User: My target is the tRNA-splicing endonuclease (endA) of Methanosarcina mazei.

Target sequence: MNLLKTQLKGDRVLAGKEAVAELYKTGYFGRPKDDGLELSLVEAAYLQSRGKLDIELEGKLLGFRAFFEQASLRQQNFELKYIVYKDLKERGYYVQPSAADFRVYPRGSHPGKSAAKIFVHVLSERQPLSVKLLQESVASAENVHKQFILAVVDEESDLTFYEIKSASPKGEMPEPFPAVKADATFLEDRVIAWDAEASGALYSRGFYGKMLDPERLQLSLVESLYLFSRGVIVVRDRKGKIFSFDEFVEKASEIEGSFLRKYSAYKALRDSGHVVKTGFKFGTHFRVYRKVESIEKIPHSEYLVNVIPEDYEFRLPVMSGAVRLANSVRKRMLFAVEKGEEVEYLDIGRVKM

Starting minibinder: SPEIQEEIQKLLKEIQDLAKRIKELAEKAKELGDPEAAKRVEMLARLVRFLAYIIKELLERLMYTGDEVLLELAKQEIKRLEQRVKRLEQQVKELEQRAEEG

Structure prediction before any mutation:
């Protein structure tokens, strides 16, 4: 079989009219043009590696190594994109290179049958990932009803795929807290509520804190501020003086790193009808329950949550570790992004392609 | 009580004014070309807005409960926030004067 002759020009590989029938109409490679077929560099490298075409530059035939080196000079992250493109093609996907890296068709579909439903973005494990840019990319995909997938290439060229979605978690708890009031004391690094009836109601109906005995309820600092700010508890120092909110926040921030940011997410999750507890045992800020009906039959929590600022940059090995842990205990991993006075959520999960 | 509800409405307006003033201060500090000063003002502005929001929510609940102890707490908190905002206004004003001189 005679190989198609092509020309490397700029950041594209140009083929004649015969390539439209042989490559585009049979495999949907490239973009048809007036006088032929225009291939991206990753498409051209893949097709060359499979013996489907020859590539010339200024009249000289390029072998695979020489073309690969030329493509690397002409396209940023070419090597990473080639690794991901080749893997997806070998898995049987139809893949169209685009400005958003790749548009990918689900299994059993192709350009002649349906629209692409998946956007894939390519990163090295060593590259930082801006949360702001990630949110923009996810929003862009969701605005056109597409799935967003991050393809991460490690130092050994192995691939891990993550599905990333915006989330709007909603719980099913009927009221944010019981209609009670209790006095509480800030002691060292925690808060104790002293009223047996109120403490029992907060614990058994609101699922706040932990009973130390039948009369005393221990509250975390985020639980304490949530209840205090709503007048459900009154927090006093050891001398009986009511804490100002300023003094409470100042002391809590000295004790607990990122207290204000954690509180913003705690409040948002509770206000949206969840039960929220520490995620310490899972290495996260929170574990979150959609609904808890009784203290004697606590269901499995649905989410693990870490809270991050809007200017956060993921280190991909750290993100990978958090997502893997959540998956191993059958929970969703949410990243709560503090954005001024609001919290926005990213649901990040590992997926198989 | 009508008197308590009227007082709470006045306090809600005061807290809203404080939040607006601190937002404007953060914007002014950002325009002065001193990144460290702008960062400090933004951090303090965020704290003031956070506390203002907490006090607003307490006041809204007090409309129904009428708890006078917590109402007095809210008044003291607003007074402290006013003092913080006034100090920041003075600091930003001094930064503006230095920027205009040089």

Where does the binder sit?

Reply: Its second and third helices lie against a mostly helical site, where the target's hydrophobic Leu225, Phe245 and Val249 mix with charged residues such as Arg230, Asp246 and Lys267. All structures and outcomes here are computed rather than measured, so real binding may differ.

User: Each round builds on the best design so far, the parent sequence. Is this binder improved by tyrosine in place of Glu77?

Reply: It appears not; predicted binding worsens sharply. In the parent sequence, Glu77 on helix 3 rests against the target's Ser244 and Phe245 and hydrogen-bonds to the Phe245 backbone. The tyrosine variant has no reliable placement, so its contacts cannot reveal the cause.

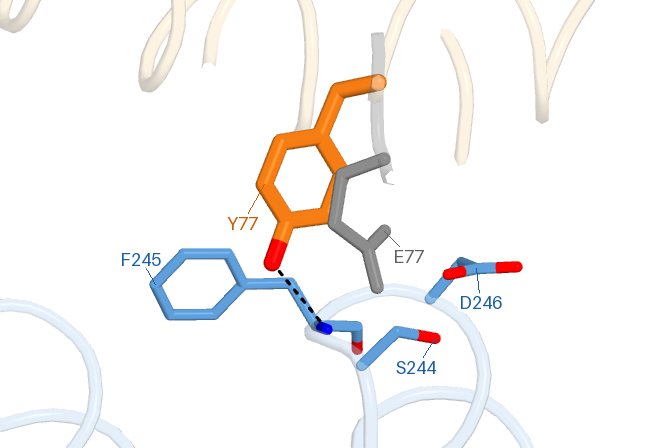
Tyrosine in place of Glu77, with the old side chain gray, the new one orange, and target Ser244, Phe245 and Asp246 blue. Each close-up shows one of several predicted models, with close polar atoms joined by dashes; a bond that most other predictions lack is treated as absent in the text.

User: Phenylalanine in place of Val69: good idea or bad idea for binding?

Reply: Good idea; predicted affinity rises, and the mutation joins the parent sequence. Valine, on helix 3, only grazes the target's Ile242, whereas phenylalanine lies against Lys181, Val234 and Ile242. The larger ring probably covers surface that valine cannot reach.

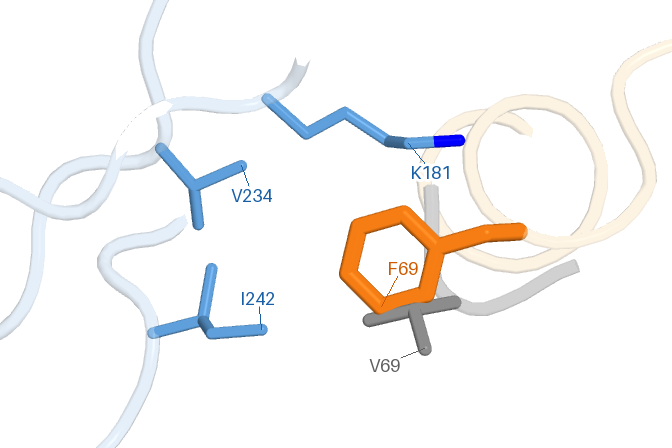
Phenylalanine in place of Val69, with target Lys181, Val234 and Ile242.

User: Give me a call on tryptophan in place of Leu58: keep, cut, or indifferent?

Reply: Cut; modelled binding is far worse. Both side chains meet the target's Phe245 from helix 2, so the extra bulk gains no new partner. Elsewhere, binder Arg84 loses its salt bridge to target Glu250. Tryptophan may be too large to fit without shifting the helices.

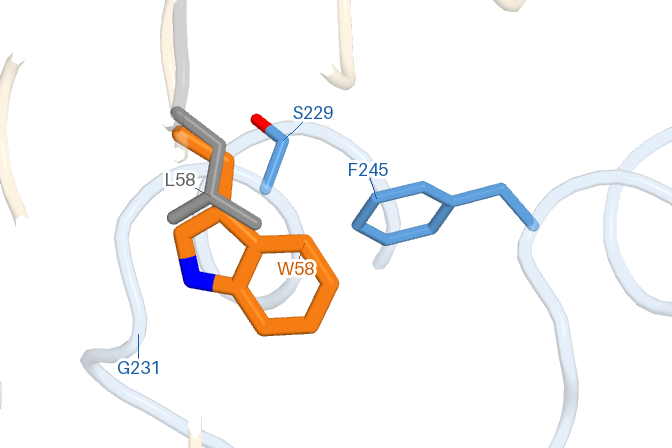
Tryptophan in place of Leu58, with target Ser229, Gly231 and Phe245.

User: Is isoleucine in place of Phe50 likely to strengthen binding?

Reply: No, the prediction is that it probably weakens it. Phe50, on helix 2, spans the target's Leu225, Val249, Leu260 and Tyr263, while isoleucine retains only Leu260. A broad ring seems to suit this hydrophobic patch better than a short, branched chain.

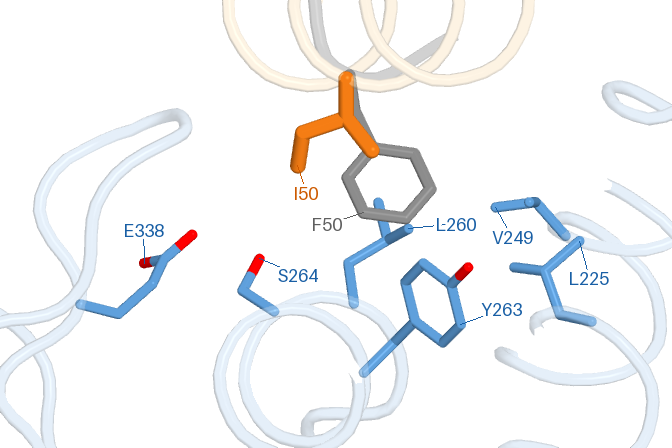
Isoleucine in place of Phe50, with target Leu225, Val249, Leu260 and Tyr263.

User: Describe the binding consequence of leucine in place of Glu57.

Reply: Decline, predicted to be steep. Glu57 on helix 2 forms a salt bridge with the target's Lys267, despite the like charge of Asp271 nearby. With leucine, the binder's position becomes uncertain, plausibly because a nonpolar side chain cannot pair with that lysine.

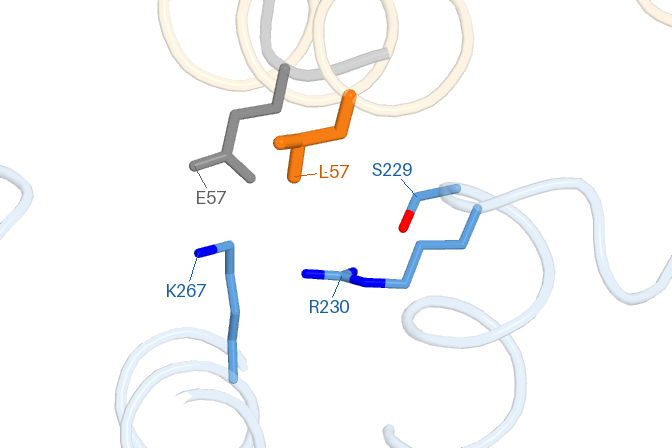
Leucine in place of Glu57, with target Ser229, Arg230 and Lys267.

User: Is the binder improved by phenylalanine in place of Leu58?

Reply: It appears so, by a large predicted margin, and this becomes the parent sequence. Phenylalanine keeps leucine's contact with target Phe245 and adds Ser229. Its ring may fit where tryptophan's cannot, though that small change in contacts hardly explains so large a gain.

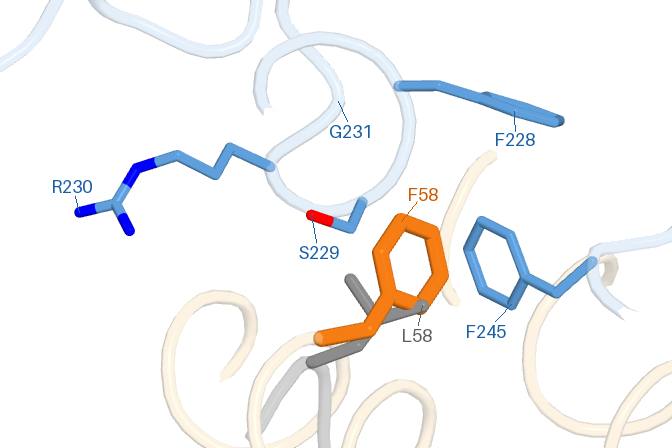
Phenylalanine in place of Leu58, with target Phe228, Ser229 and Phe245.

User: Tyrosines in place of both Leu51 and Leu70: good idea or bad idea?

Reply: Bad idea; expected binding drops a long way. Leu51 on helix 2 nestles against the target's Phe245, Asp246 and Val249, and Leu70 on helix 3 touches Lys181. The variant cannot be placed with confidence. Crowding by the larger rings is plausible, but either mutation could be responsible.

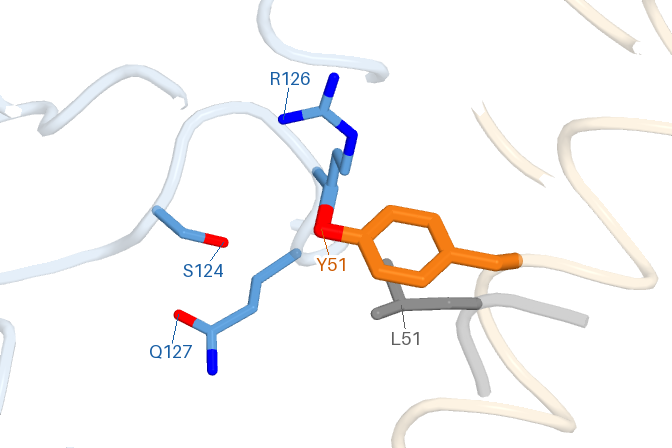
Tyrosine in place of Leu51, with the old binder laid onto the new pose and target Ser124, Arg126 and Gln127 drawn.

User: Your call on proline in place of Ile54: keep, cut, or indifferent?

Reply: Cut; predicted binding is much worse. Ile54 presses against the target's Leu225 and Phe245, and the proline variant yields no trustworthy arrangement. Proline lacks the backbone amide hydrogen that a helix relies on, so it probably distorts helix 2 as well as removing that packing.

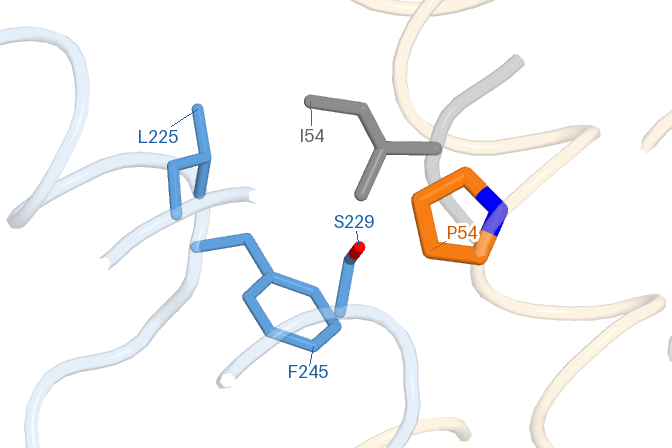
Proline in place of Ile54, with target Leu225, Ser229 and Phe245.

User: Is leucine in place of Glu77, together with histidine in place of Arg80, likely to strengthen binding?

Reply: No, the pair is predicted to weaken it. Leucine still touches the target's Ser244 and Phe245 but loses the backbone hydrogen bond. Histidine, a turn further along helix 3, stays against Ser244 but gives up arginine's hydrogen bond to it and the salt bridge to target Glu247. Binder Arg46 also loses its salt bridge to target Glu338. These polar losses may explain the decline, though neither mutation is tested alone.

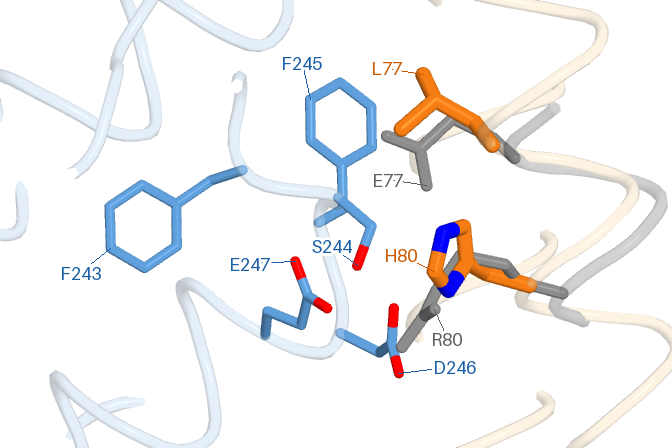
Leucine in place of Glu77 and histidine in place of Arg80, with target Ser244, Phe245 and Glu247.

User: What is the binding consequence of valine in place of Glu57 plus tyrosine in place of Glu77?

Reply: Decline, according to the prediction. Valine loses the salt bridge to target Lys267 and merely brushes Ser229. Tyrosine keeps contact with target Ser244 and Phe245, adds Phe228, and hydrogen-bonds to the backbone of Phe243 instead of Phe245. The lost charge pair may matter, but tyrosine also fares badly alone. The contacts do not explain why this combination suffers less.

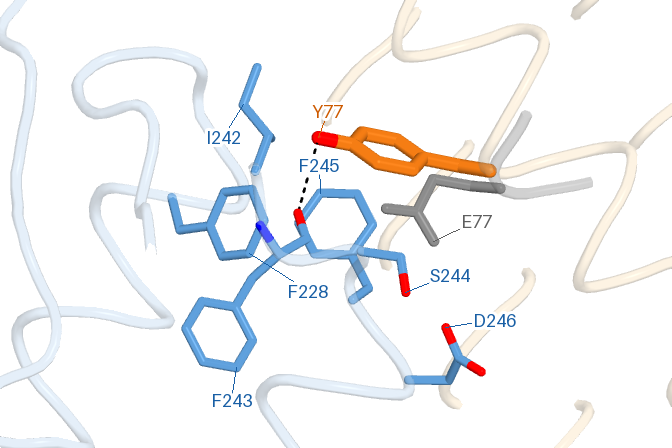
Tyrosine in place of Glu77, with target Phe228, Phe243, Ser244 and Phe245.

User: Is the binder improved by methionine in place of Tyr53 and phenylalanine in place of Glu77?

Reply: It appears so; predicted binding improves, and both enter the parent sequence. Tyr53 on helix 2 leans on the target's Lys267 and Glu341, whereas methionine makes no lasting contact. Phe77 stays against target Ser244 and Phe245 without glutamate's hydrogen bond. A ring lacking tyrosine's hydroxyl may suit that surface, but the contacts show no clear gain, and neither mutation can take the credit alone.

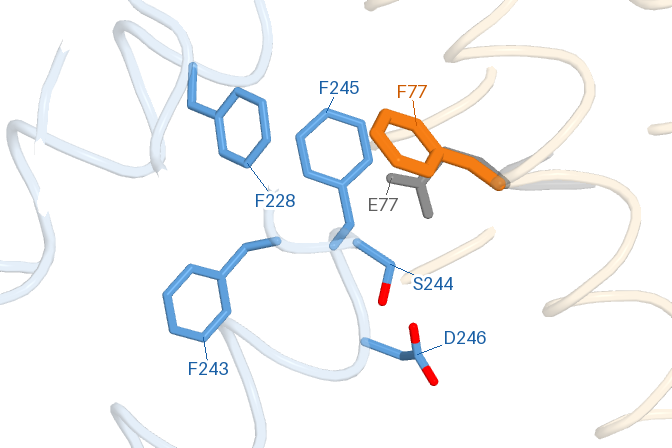
Phenylalanine in place of Glu77, with target Phe228, Ser244 and Phe245.

User: Glycine in place of Ile54 with aspartate in place of Glu57: good idea or bad idea?

Reply: Bad idea; computed binding drops. Glycine gives up isoleucine's packing against target Leu225 and Phe245, only skimming Ser229 and Phe245, and it tends to loosen helices. Glu57 now pairs with target Arg230 as well as Lys267, while the shorter aspartate reaches only Lys267. Either loss could contribute.

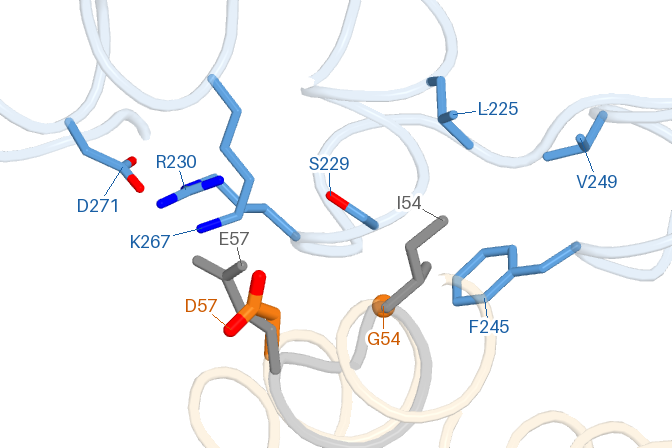
Glycine in place of Ile54 and aspartate in place of Glu57, with target Leu225, Arg230, Phe245 and Lys267.

User: Give me a call on leucine in place of Phe58: keep, cut, or indifferent?

Reply: Indifferent; predicted binding is about flat, so the parent sequence retains Phe58. Here leucine touches target Ser229 and Phe245 as the ring does, and its backbone hydrogen-bonds to that of Ser229. Phenylalanine's earlier advantage may depend on the rest of the binder, which now differs at positions 53 and 77.

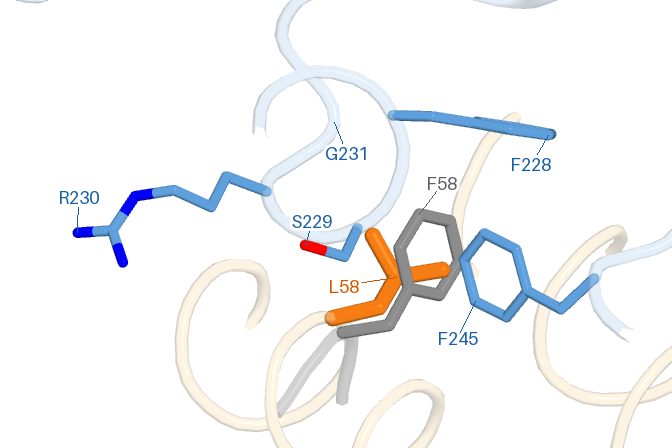
Leucine in place of Phe58, with target Ser229, Arg230 and Phe245.

User: Is lysine in place of Leu51, along with tyrosine in place of Met53, likely to strengthen binding?

Reply: No, it is predicted to weaken binding greatly, leaving no dependable placement. Leu51 sits against target Phe245, Asp246 and Val249, while Met53 has no steady partner. Since earlier parent sequences tolerate Tyr53, a charge on that largely hydrophobic patch is the likelier cause, though lysine is not tested alone.

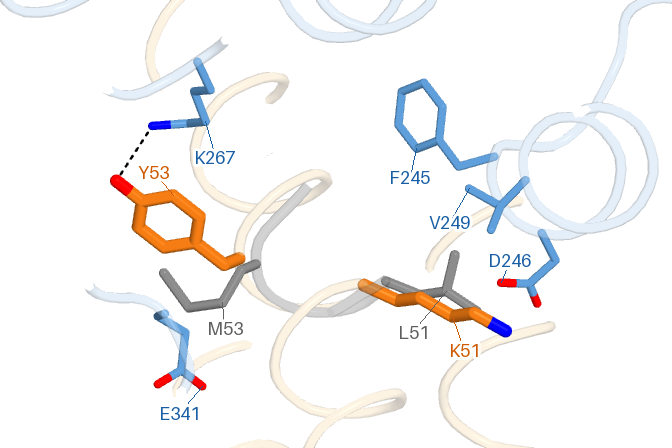
Lysine in place of Leu51 and tyrosine in place of Met53, with target Phe245, Val249, Lys267 and Glu341.

User: Which design comes out best overall?

Reply: The one carrying Met53, Phe58, Phe69 and Phe77. Its predicted binding is far better than the starting design's, and its interface is modelled with confidence.

Its sequence: SPEIQEEIQKLLKEIQDLAKRIKELAEKAKELGDPEAAKRVEMLARLVRFLAMIIKEFLERLMYTGDEFLLELAKQFIKRLEQRVKRLEQQVKELEQRAEEG

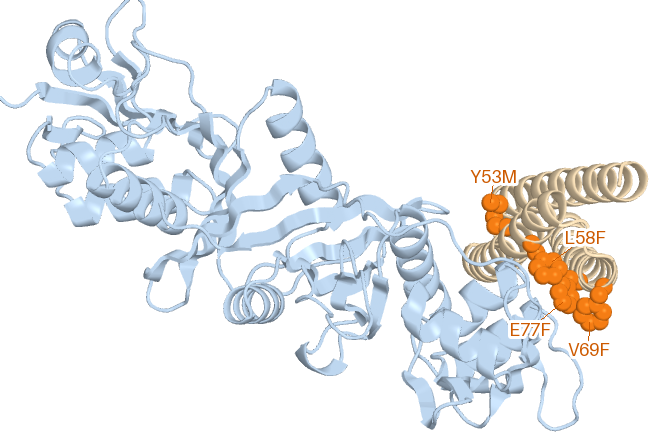
The whole final complex, with the target pale blue, the binder pale orange, and side chains that differ from the start as orange spheres.

User: What does this target want from a binder?

Reply: The predictions favor a hydrophobic face on helix 2, where Phe50, Leu51, Ile54, Ile55 and Phe58 cover the patch around the target's Leu225, Phe245 and Val249. Position 50 probably needs a broad ring, and position 58 takes phenylalanine or, in the final setting, leucine. On helix 3, they favor phenylalanine at 69 against target Ile242, and at 77 against Phe245, at least when the binder also carries Met53.

Around that face, they favor complementary charges: binder Glu57 with target Arg230 and Lys267, and binder Arg80 and Arg84 with the target's acidic Asp246, Glu247 and Glu250.

They argue against tryptophan at 58, proline at 54, tyrosine at 77 and a nonpolar residue at 57. On evidence from paired mutations only, they also discourage glycine at 54, histidine at 80, and lysine or tyrosine at 51.